# Minibinder variants against a TNase-like domain-containing protein

The target is a TNase-like domain-containing protein.

Target sequence: MKLLYKYKAKVLRVVDGDTIDVLVDLGFDTFKKERLRLYGIDTPECRTRNLKEKEKGLAAKAFVIDKICDKEIMISTEEKGKFGRYLALVYYKHDSNDGLYVCLNEELVEEGYAKRYLGGKR

Starting binder sequence: SAEEAAEEAAVARFREIMDRFGVGSAQAEEIVRAFRSVYRQIREDIENDPGVDLAGIVLEVFRRFLRAMLRRGELIYDSEEGRERRRRQ

In silico complex, binder last:
């Protein structure tokens, strides 16, 4: 992945466990709305008739909402993927006083909400 | 309303879980506010699928959140506050 740029962004809404809408700060008082796909991971589908999969997808979404919704985050992004969406690594500050950023993409895998996925078959 | 009653039942179940973890009263109210916010947002998403166990989903996410806080030493206990005051005297 070519991570050419890092940006501040504000989370506008969580679409599902691996997709978010953000307002990206491009600097110079310039901002852009984007829908981002979390790079390298896949969460279960929220809009499926498979109830078991849907509940897992909603759990991943709930986790992401708790961590980042209505917050400022840092993103590292690459060119648009095959489906016309930007792929991003998403970083947020933990509420603790240590000030360290947490990579949400990795946290979702570590907590069991997402699988690693690089665009191949699952 | 039925939606309000369901939310309060879910919150009550979550308070029982936090009591088992020993979460102090002030911190418990902060976490309950987060729980309600997440619960309401997911409820909006499931309007066309009434078979979804909304409370179960949110409870499990927050149980895991509490376990992570415990591992990191981030839970604040009522007795821990008392012990900290004694250490400073």
């Amino acid at each position: 992945m070519k991570l050419l740029y890092k940006y501040k962004a504000k989370v506008l809404r969580v679409v599902d466990g691996d997709t978010i809408d953000v307002l990206v700060d491009l600097g110079f008082d310039t901002f852009k709305k984007e829908r981002l796909r979390l790079y390298g991971i896949d969460t279960p589908e929220c809009r499926t008739r498979n109830l078991k999969e849907k509940e897992k997808g909603l759990a991943a979404k709930a986790f992401v909402i708790d961590k980042i919704c209505d917050k400022e985050i840092m993103i590292s992004t690459e060119e648009k993927g095959k489906f016309g969406r930007y792929l991003a690594l998403v970083y947020y500050k933990h509420d603790s006083n240590d000030g360290l950023y947490v990579c949400l993409n990795e946290e979702l895998v570590e907590e069991g909400y997402a699988k690693r996925y690089l665009g191949g078959k699952r | 309303s039925a939606e309000e009653a369901a939310e309060e039942a879910a919150v009550a179940r979550f308070r029982e879980i936090m009591d088992r973890f020993g979460v102090g009263s002030a911190q418990a109210e902060e976490i309950v506010r987060a729980f309600r916010s997440v619960y309401r947002q997911i409820r909006e998403d499931i309007e066309n699928d009434p078979g979804v166990d909304l409370a179960g989903i949110v409870l499990e996410v927050f149980r895991r959140f509490l376990r992570a806080m415990l591992r990191r030493g981030e839970l604040i206990y009522d007795s821990e506050e008392g012990r900290e005051r004694r250490r400073r005297q």

All structures and outcomes described here come from computation, not from experiment.

Round 1. D45E+I57P is made on the starting design, which is the first template (the best design so far). Binder D45, in helix 2, forms a salt bridge with target K61, while I57, in helix 3, rests against target E55, L58 and A59. Predicted binding is much weaker. E45 keeps the bridge and adds one to target R13, but P57 loses target E55, as does the backbone hydrogen bond from binder D53. Proline cannot donate a backbone hydrogen bond and may distort the helix, making it the likelier cause.

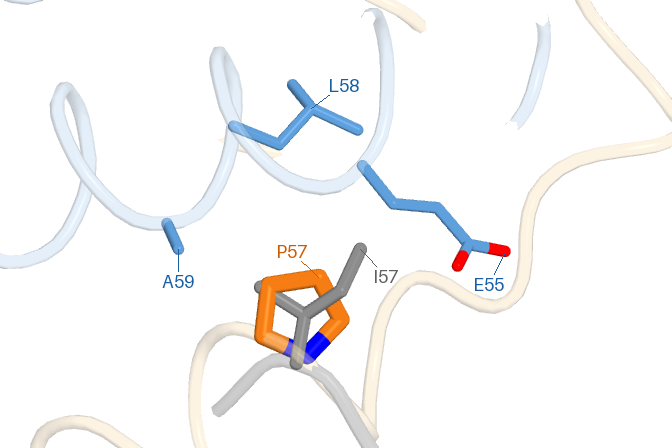
I57P beside target E55, L58 and A59, with the old side chain in gray, the new one in orange and target residues in blue. The close-ups each come from a single predicted structure, whose polar contacts are dashed; only those that persist from model to model count as bonds in the text.

Round 2. I42S+E74L changes a helix 2 residue that lies against target L58, K61 and A62, and a loop residue that grazes target H94 and S96. The variant is predicted to bind far worse. It cannot be placed reliably on the target, so its contacts are unknown. Replacing a central hydrophobic side chain with a small polar one plausibly costs more than the change at the edge.

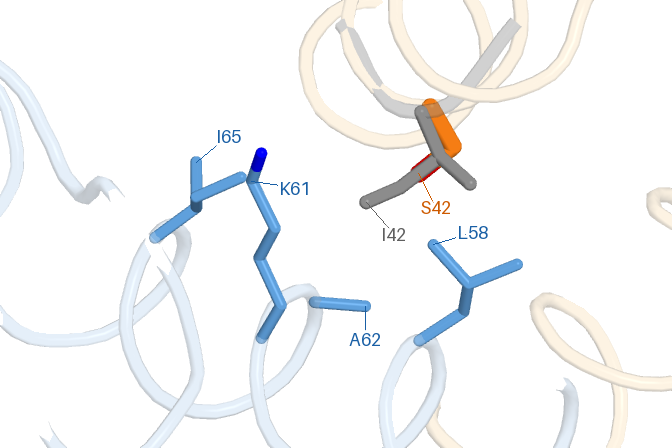
I42S, with the variant laid onto the template's pose, near target L58, K61, A62 and I65.

Round 3. D53N+E74S removes two acidic loop side chains. Binder D53 hydrogen-bonds to target E55 through its backbone, and E74 lightly contacts target H94 and S96. Predicted binding is about the same, and the template stays. N53 retains the backbone bond, which does not need an acidic side chain, and S74 still brushes target S96.

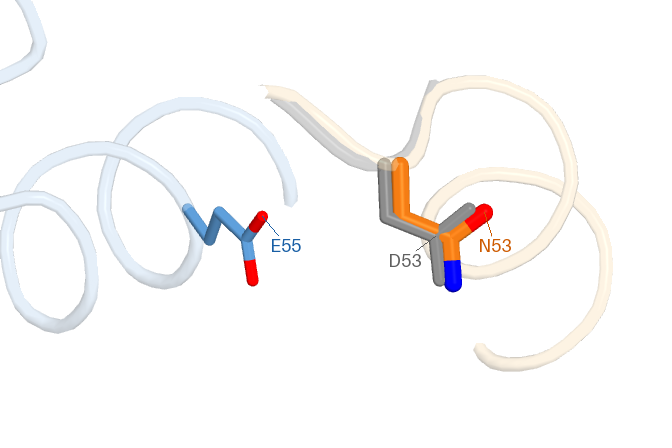
D53N next to target E55.

Round 4. N48M+R64I alters a loop residue with no lasting target contact and a helix 3 arginine. Binder R64 lies against target Y113 and hydrogen-bonds to both that residue and the backbone of target E111. The modelled interaction gets much weaker. No dependable pose emerges. Isoleucine has neither the reach nor the hydrogen-bond donors of arginine, a likely explanation, although N48M may contribute.

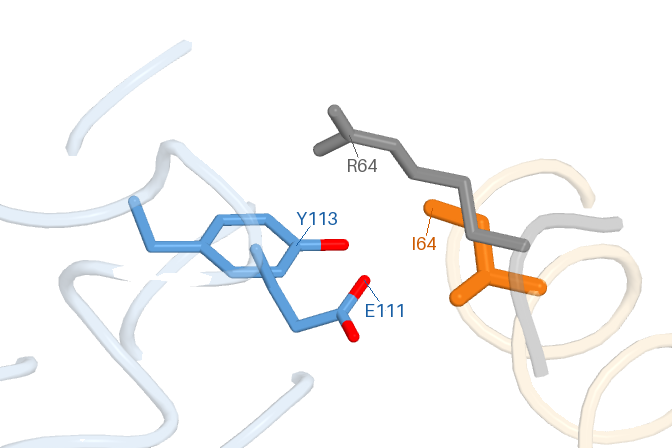
R64I with target E111 and Y113.

Round 5. I46V+F62Y affects binder I46, which contacts target L58 from helix 2, and F62, which sits against target D66 from helix 3. This variant is a far better predicted binder and becomes the template. Y62 keeps the contact with D66 and adds a hydrogen bond to it. V46 only skims target L58, which binder D45 now contacts. Binder R72 loses its hydrogen bond to target H94 but also its closeness to the like-charged target K67. Giving the carboxylate of D66 a hydroxyl partner is the likeliest benefit, though the two substitutions are not separated.

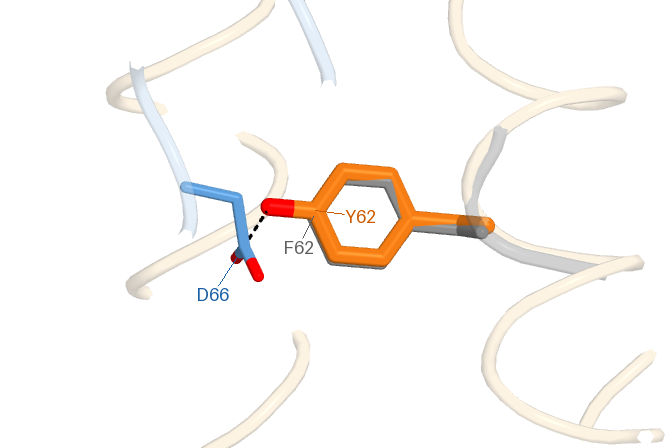
F62Y beside target D66.

Round 6. D49N+R64K replaces a loop aspartate that forms a salt bridge with target K54, and the arginine that in this template rests on target Y113. Predicted binding is weaker. N49 has only faint contact with target L51 and K54, while K64 hydrogen-bonds to the backbone of target E111 but leaves Y113. Either loss could explain the result, and keeping a positive charge at position 64 does not reproduce the packing of arginine.

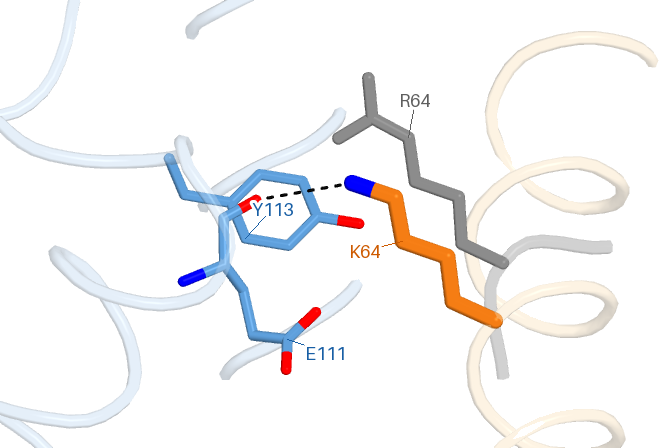
R64K near target E111 and Y113.

Round 7. I57N+Y62K changes two helix 3 residues: I57, in contact with target E55, L58 and A59, and Y62, hydrogen-bonded to target D66. The result is a far poorer predicted binder. Its position on the target is too uncertain to assign contacts. Asparagine probably suits the nonpolar surface of L58 and A59 poorly, and any attraction between lysine and D66 is not enough to rescue the pair.

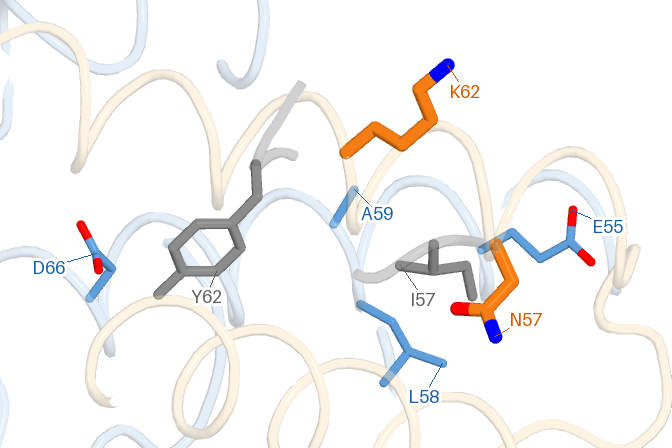
I57N+Y62K, with the variant laid onto the template's pose, alongside target E55, L58, A59 and D66.

Round 8. D53E+Y62F lengthens a loop residue that now just grazes target E55, and removes the hydroxyl that bonds to target D66. The modelled interaction gets weaker. E53 remains marginal, and F62 still lies against D66 but without the hydrogen bond. Renewed contact between binder V46 and target L58 does not compensate. This supports the inference that the hydroxyl contributes to the gain in round 5.

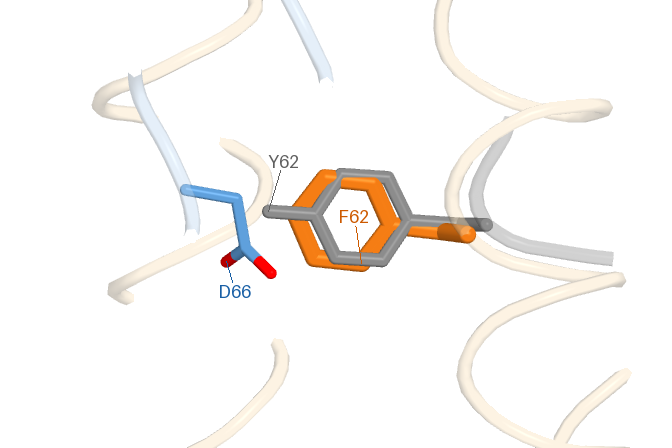
Y62F beside target D66.

Round 9. F65Y+R72F lies further along helix 3, where F65 contacts target F63, D66 and K67, and R72 brushes target H94. The variant is predicted to bind worse. Y65 loses target F63 and only skims D66 and K67, and F72 finds no steady partner. The added hydroxyl may keep the ring from settling where phenylalanine sits, although an effect of R72F cannot be excluded.

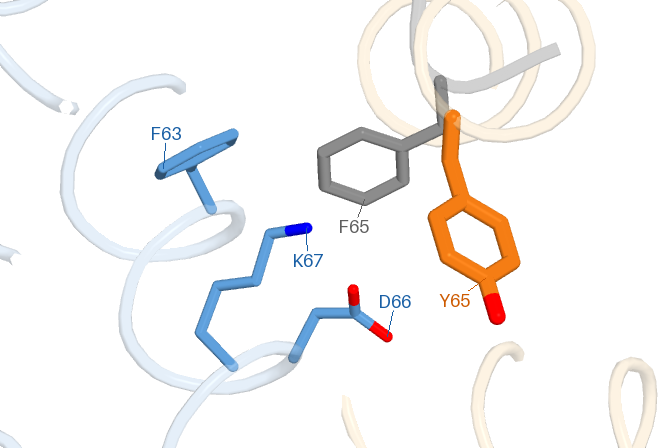
F65Y with target F63, D66 and K67.

Round 10. F65K+R86S replaces the same phenylalanine, which lies against target F63, D66 and K67, along with a helix 4 arginine that has no regular target contact. Predicted binding is stronger, and both substitutions pass into the new template. K65 rests against target D66 and forms a salt bridge with it, and binder R72 regains its hydrogen bond to target H94. Since S86 also lacks steady contact, the new charge pair is the more probable source of the gain.

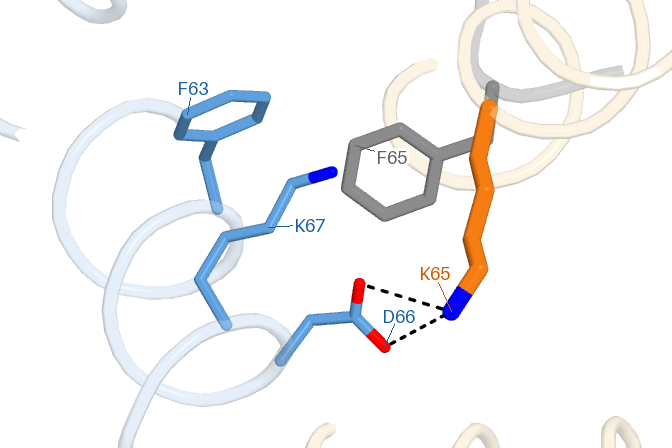
F65K with target F63, D66 and K67.

Round 11. A34F+D45E enlarges two helix 2 residues. Binder A34 grazes target D66, while D45 forms salt bridges with target R47 and K61 and leans on L58 and K61. Predicted binding is essentially unchanged, so the template is kept. F34 makes only glancing contact with target D66 and D95, and E45 preserves both bridges. Either acid seems to serve at position 45, which points further to proline as the problem in round 1.

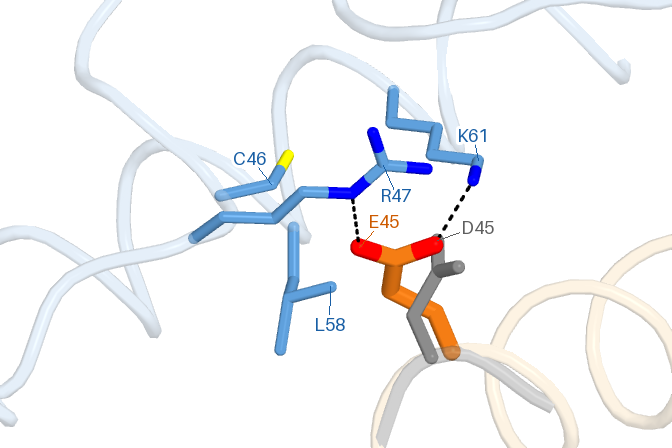
D45E among target C46, R47, L58 and K61.

Round 12. S25P+G51D changes a helix 2 serine without stable target contact and a loop glycine that skims target L51 and E55. The variant is predicted to bind about as well as the template and is not carried forward. P25 remains out of steady contact, and D51 settles against target L51. An aspartate probably gains little from lying beside a leucine.

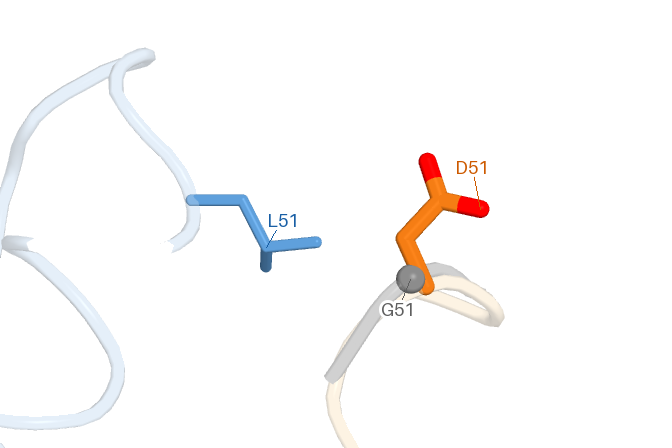
G51D next to target L51.

Round 13. A34G+R72Y removes a methyl group that grazes target D66, and an arginine that hydrogen-bonds to target H94 while close to the positive target K67. The modelled interaction stays about level, and the template stands. Neither new residue holds a target contact, and binder K65 now comes near target K67. The bond to H94 seems to be worth little, perhaps because repulsion from K67 offsets it.

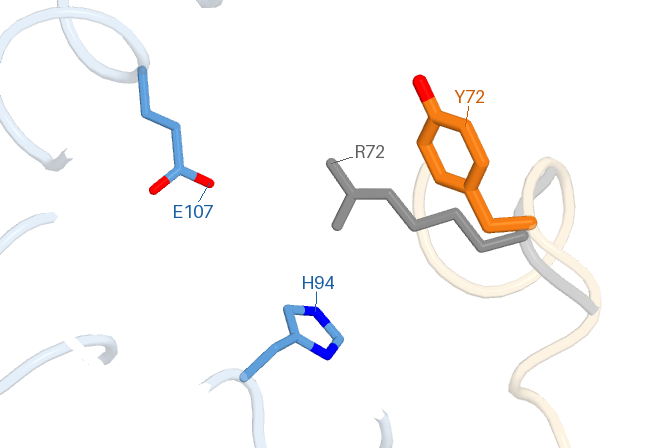
R72Y with target H94 and E107.

Round 14. Q41K+I57V involves Q41 in helix 2, which contacts target I65, and I57, which covers target E55, L58 and A59. There is no clear change in predicted binding, and neither substitution is kept. V57 reaches the same residues, suggesting that a smaller branched hydrophobic side chain suffices. K41 keeps I65, reaches target C69 and forms a salt bridge with target D70. Elsewhere, the bridge to target E111 passes from binder R64 to R71, and binder R72 loses its bond to target H94, so gains and losses may cancel.

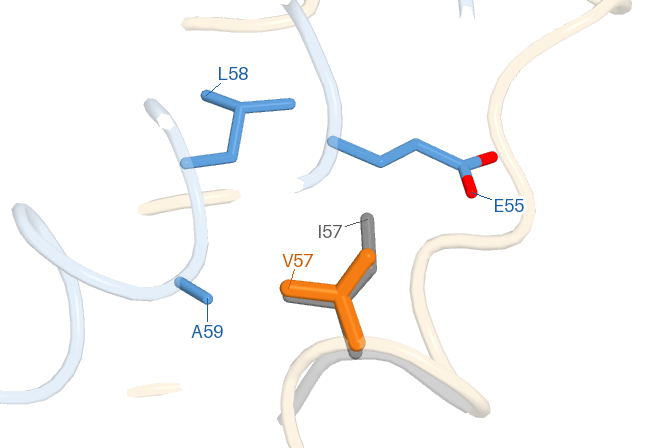
I57V beside target E55, L58 and A59.

Round 15. I57W+R64F puts aromatic rings at two helix 3 positions. Binder I57 contacts target E55, L58 and A59, while R64 hydrogen-bonds to target Y113 and the E111 backbone, lies against Y113 and forms a salt bridge with E111. The variant is a poorer predicted binder. W57 adds a hydrogen bond to E55 and contact with target A62, but F64 has no steady partner. The binder shifts, with its V52 leaving target K54 and its V61 leaving target A59 and A62. Both the bulk of tryptophan and the loss of the arginine could be responsible.

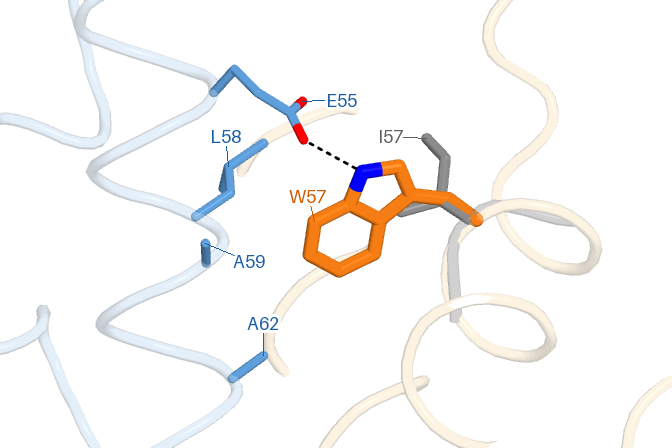
I57W, with the template laid onto the variant's pose, near target E55, L58, A59 and A62.

Round 16. I42V+E74T shortens binder I42, which contacts target L58, K61, A62 and I65, and E74, which now hydrogen-bonds to target S96. Predicted binding holds roughly steady, leaving the template in place. V42 keeps L58 and A62, and T74 touches S96 without the bond. Nonpolar contact with L58 and A62 may be the main job of position 42.

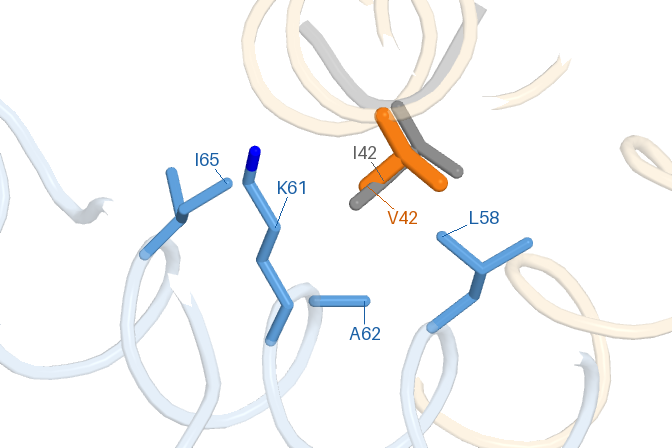
I42V among target L58, K61, A62 and I65.

Round 17. I42S+Y62R replaces the isoleucine set against target L58, K61, A62 and I65, and the tyrosine bonded to target D66. The modelled interaction gets far weaker. R62 forms a salt bridge with D66, but S42 only brushes L58 and K61. Binder V38 also loses contact with D66, and R64 its bridge to target E111. Serine at position 42 accompanies a large drop here and in round 2, which suggests lost hydrophobic packing as the cause, though it is never tested alone.

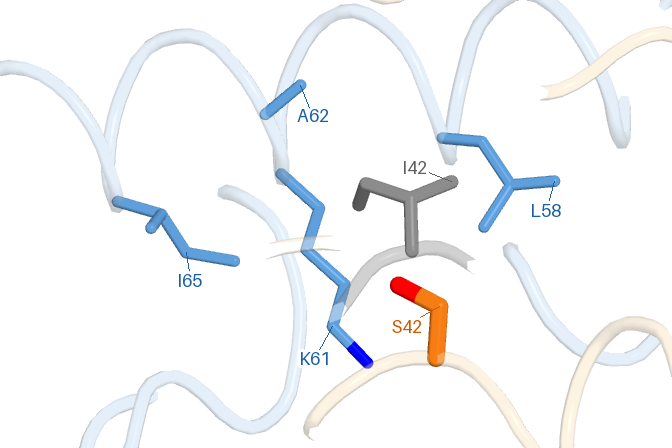
I42S among target L58, K61, A62 and I65.

Round 18. Y62F+L70R removes the hydroxyl bonded to target D66 and changes a helix 3 leucine with no persistent target contact. The variant is a comparable predicted binder, and the template is retained. F62 stays against D66 without the hydrogen bond, and R70 finds no steady partner. In contrast to round 8, binder K65 is now available to pair with D66, which may make the hydroxyl less important. The accompanying substitutions also differ, so this remains an inference.

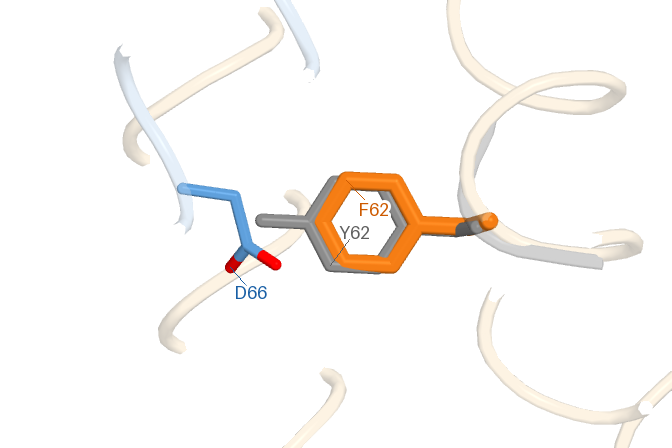
Y62F next to target D66.

The best design overall is the template from round 10, which carries I46V+F62Y+F65K+R86S. It is predicted to bind far better than the starting design, and its interface is modelled with confidence.

Final binder sequence: SAEEAAEEAAVARFREIMDRFGVGSAQAEEIVRAFRSVYRQIREDVENDPGVDLAGIVLEVYRRKLRAMLRRGELIYDSEEGRERSRRQ

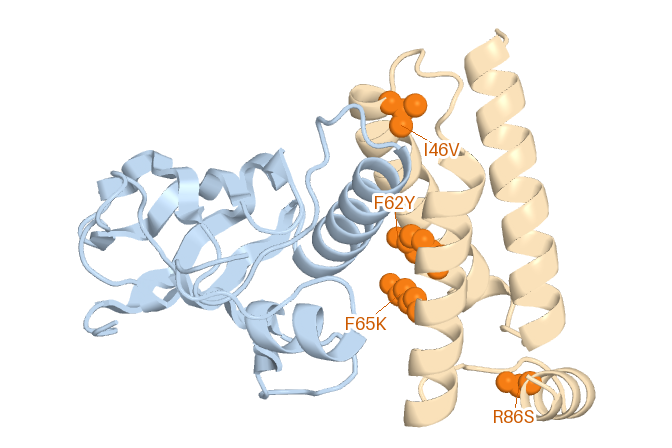
The whole final complex, with the target in pale blue, the binder in pale orange and the side chains of I46V+F62Y+F65K+R86S as orange spheres.

Against this target, the predictions favor a binder that lays hydrophobic side chains from helices 2 and 3 along target L58, A59, A62, F63 and I65. Binder V38, I42, I57 and V61 supply this surface. Isoleucine or valine appears to suit positions 42 and 57, whereas variants with serine at 42, or proline, asparagine or tryptophan at 57, are poorer predicted binders.

Around that core, the predictions favor polar partners for target D66. Both gains include one, tyrosine at binder position 62 or lysine at 65, and phenylalanine at 62 seems tolerated once the lysine is present. Placement of the charge appears to matter, since both variants with a basic residue at 62 are predicted to bind far worse, although each also loses a core isoleucine. Tyrosine at 65 is not favored either. The remaining preferences are arginine at 64, facing target E111 and Y113, over lysine, isoleucine or phenylalanine; an acid at 45 for target R47 and K61; and probably aspartate at 49 for target K54. Binder positions 25, 34, 51, 70, 72 and 74 each accept at least one substitution with little predicted effect. Because every round changes two residues, all of these preferences are inferred from paired substitutions.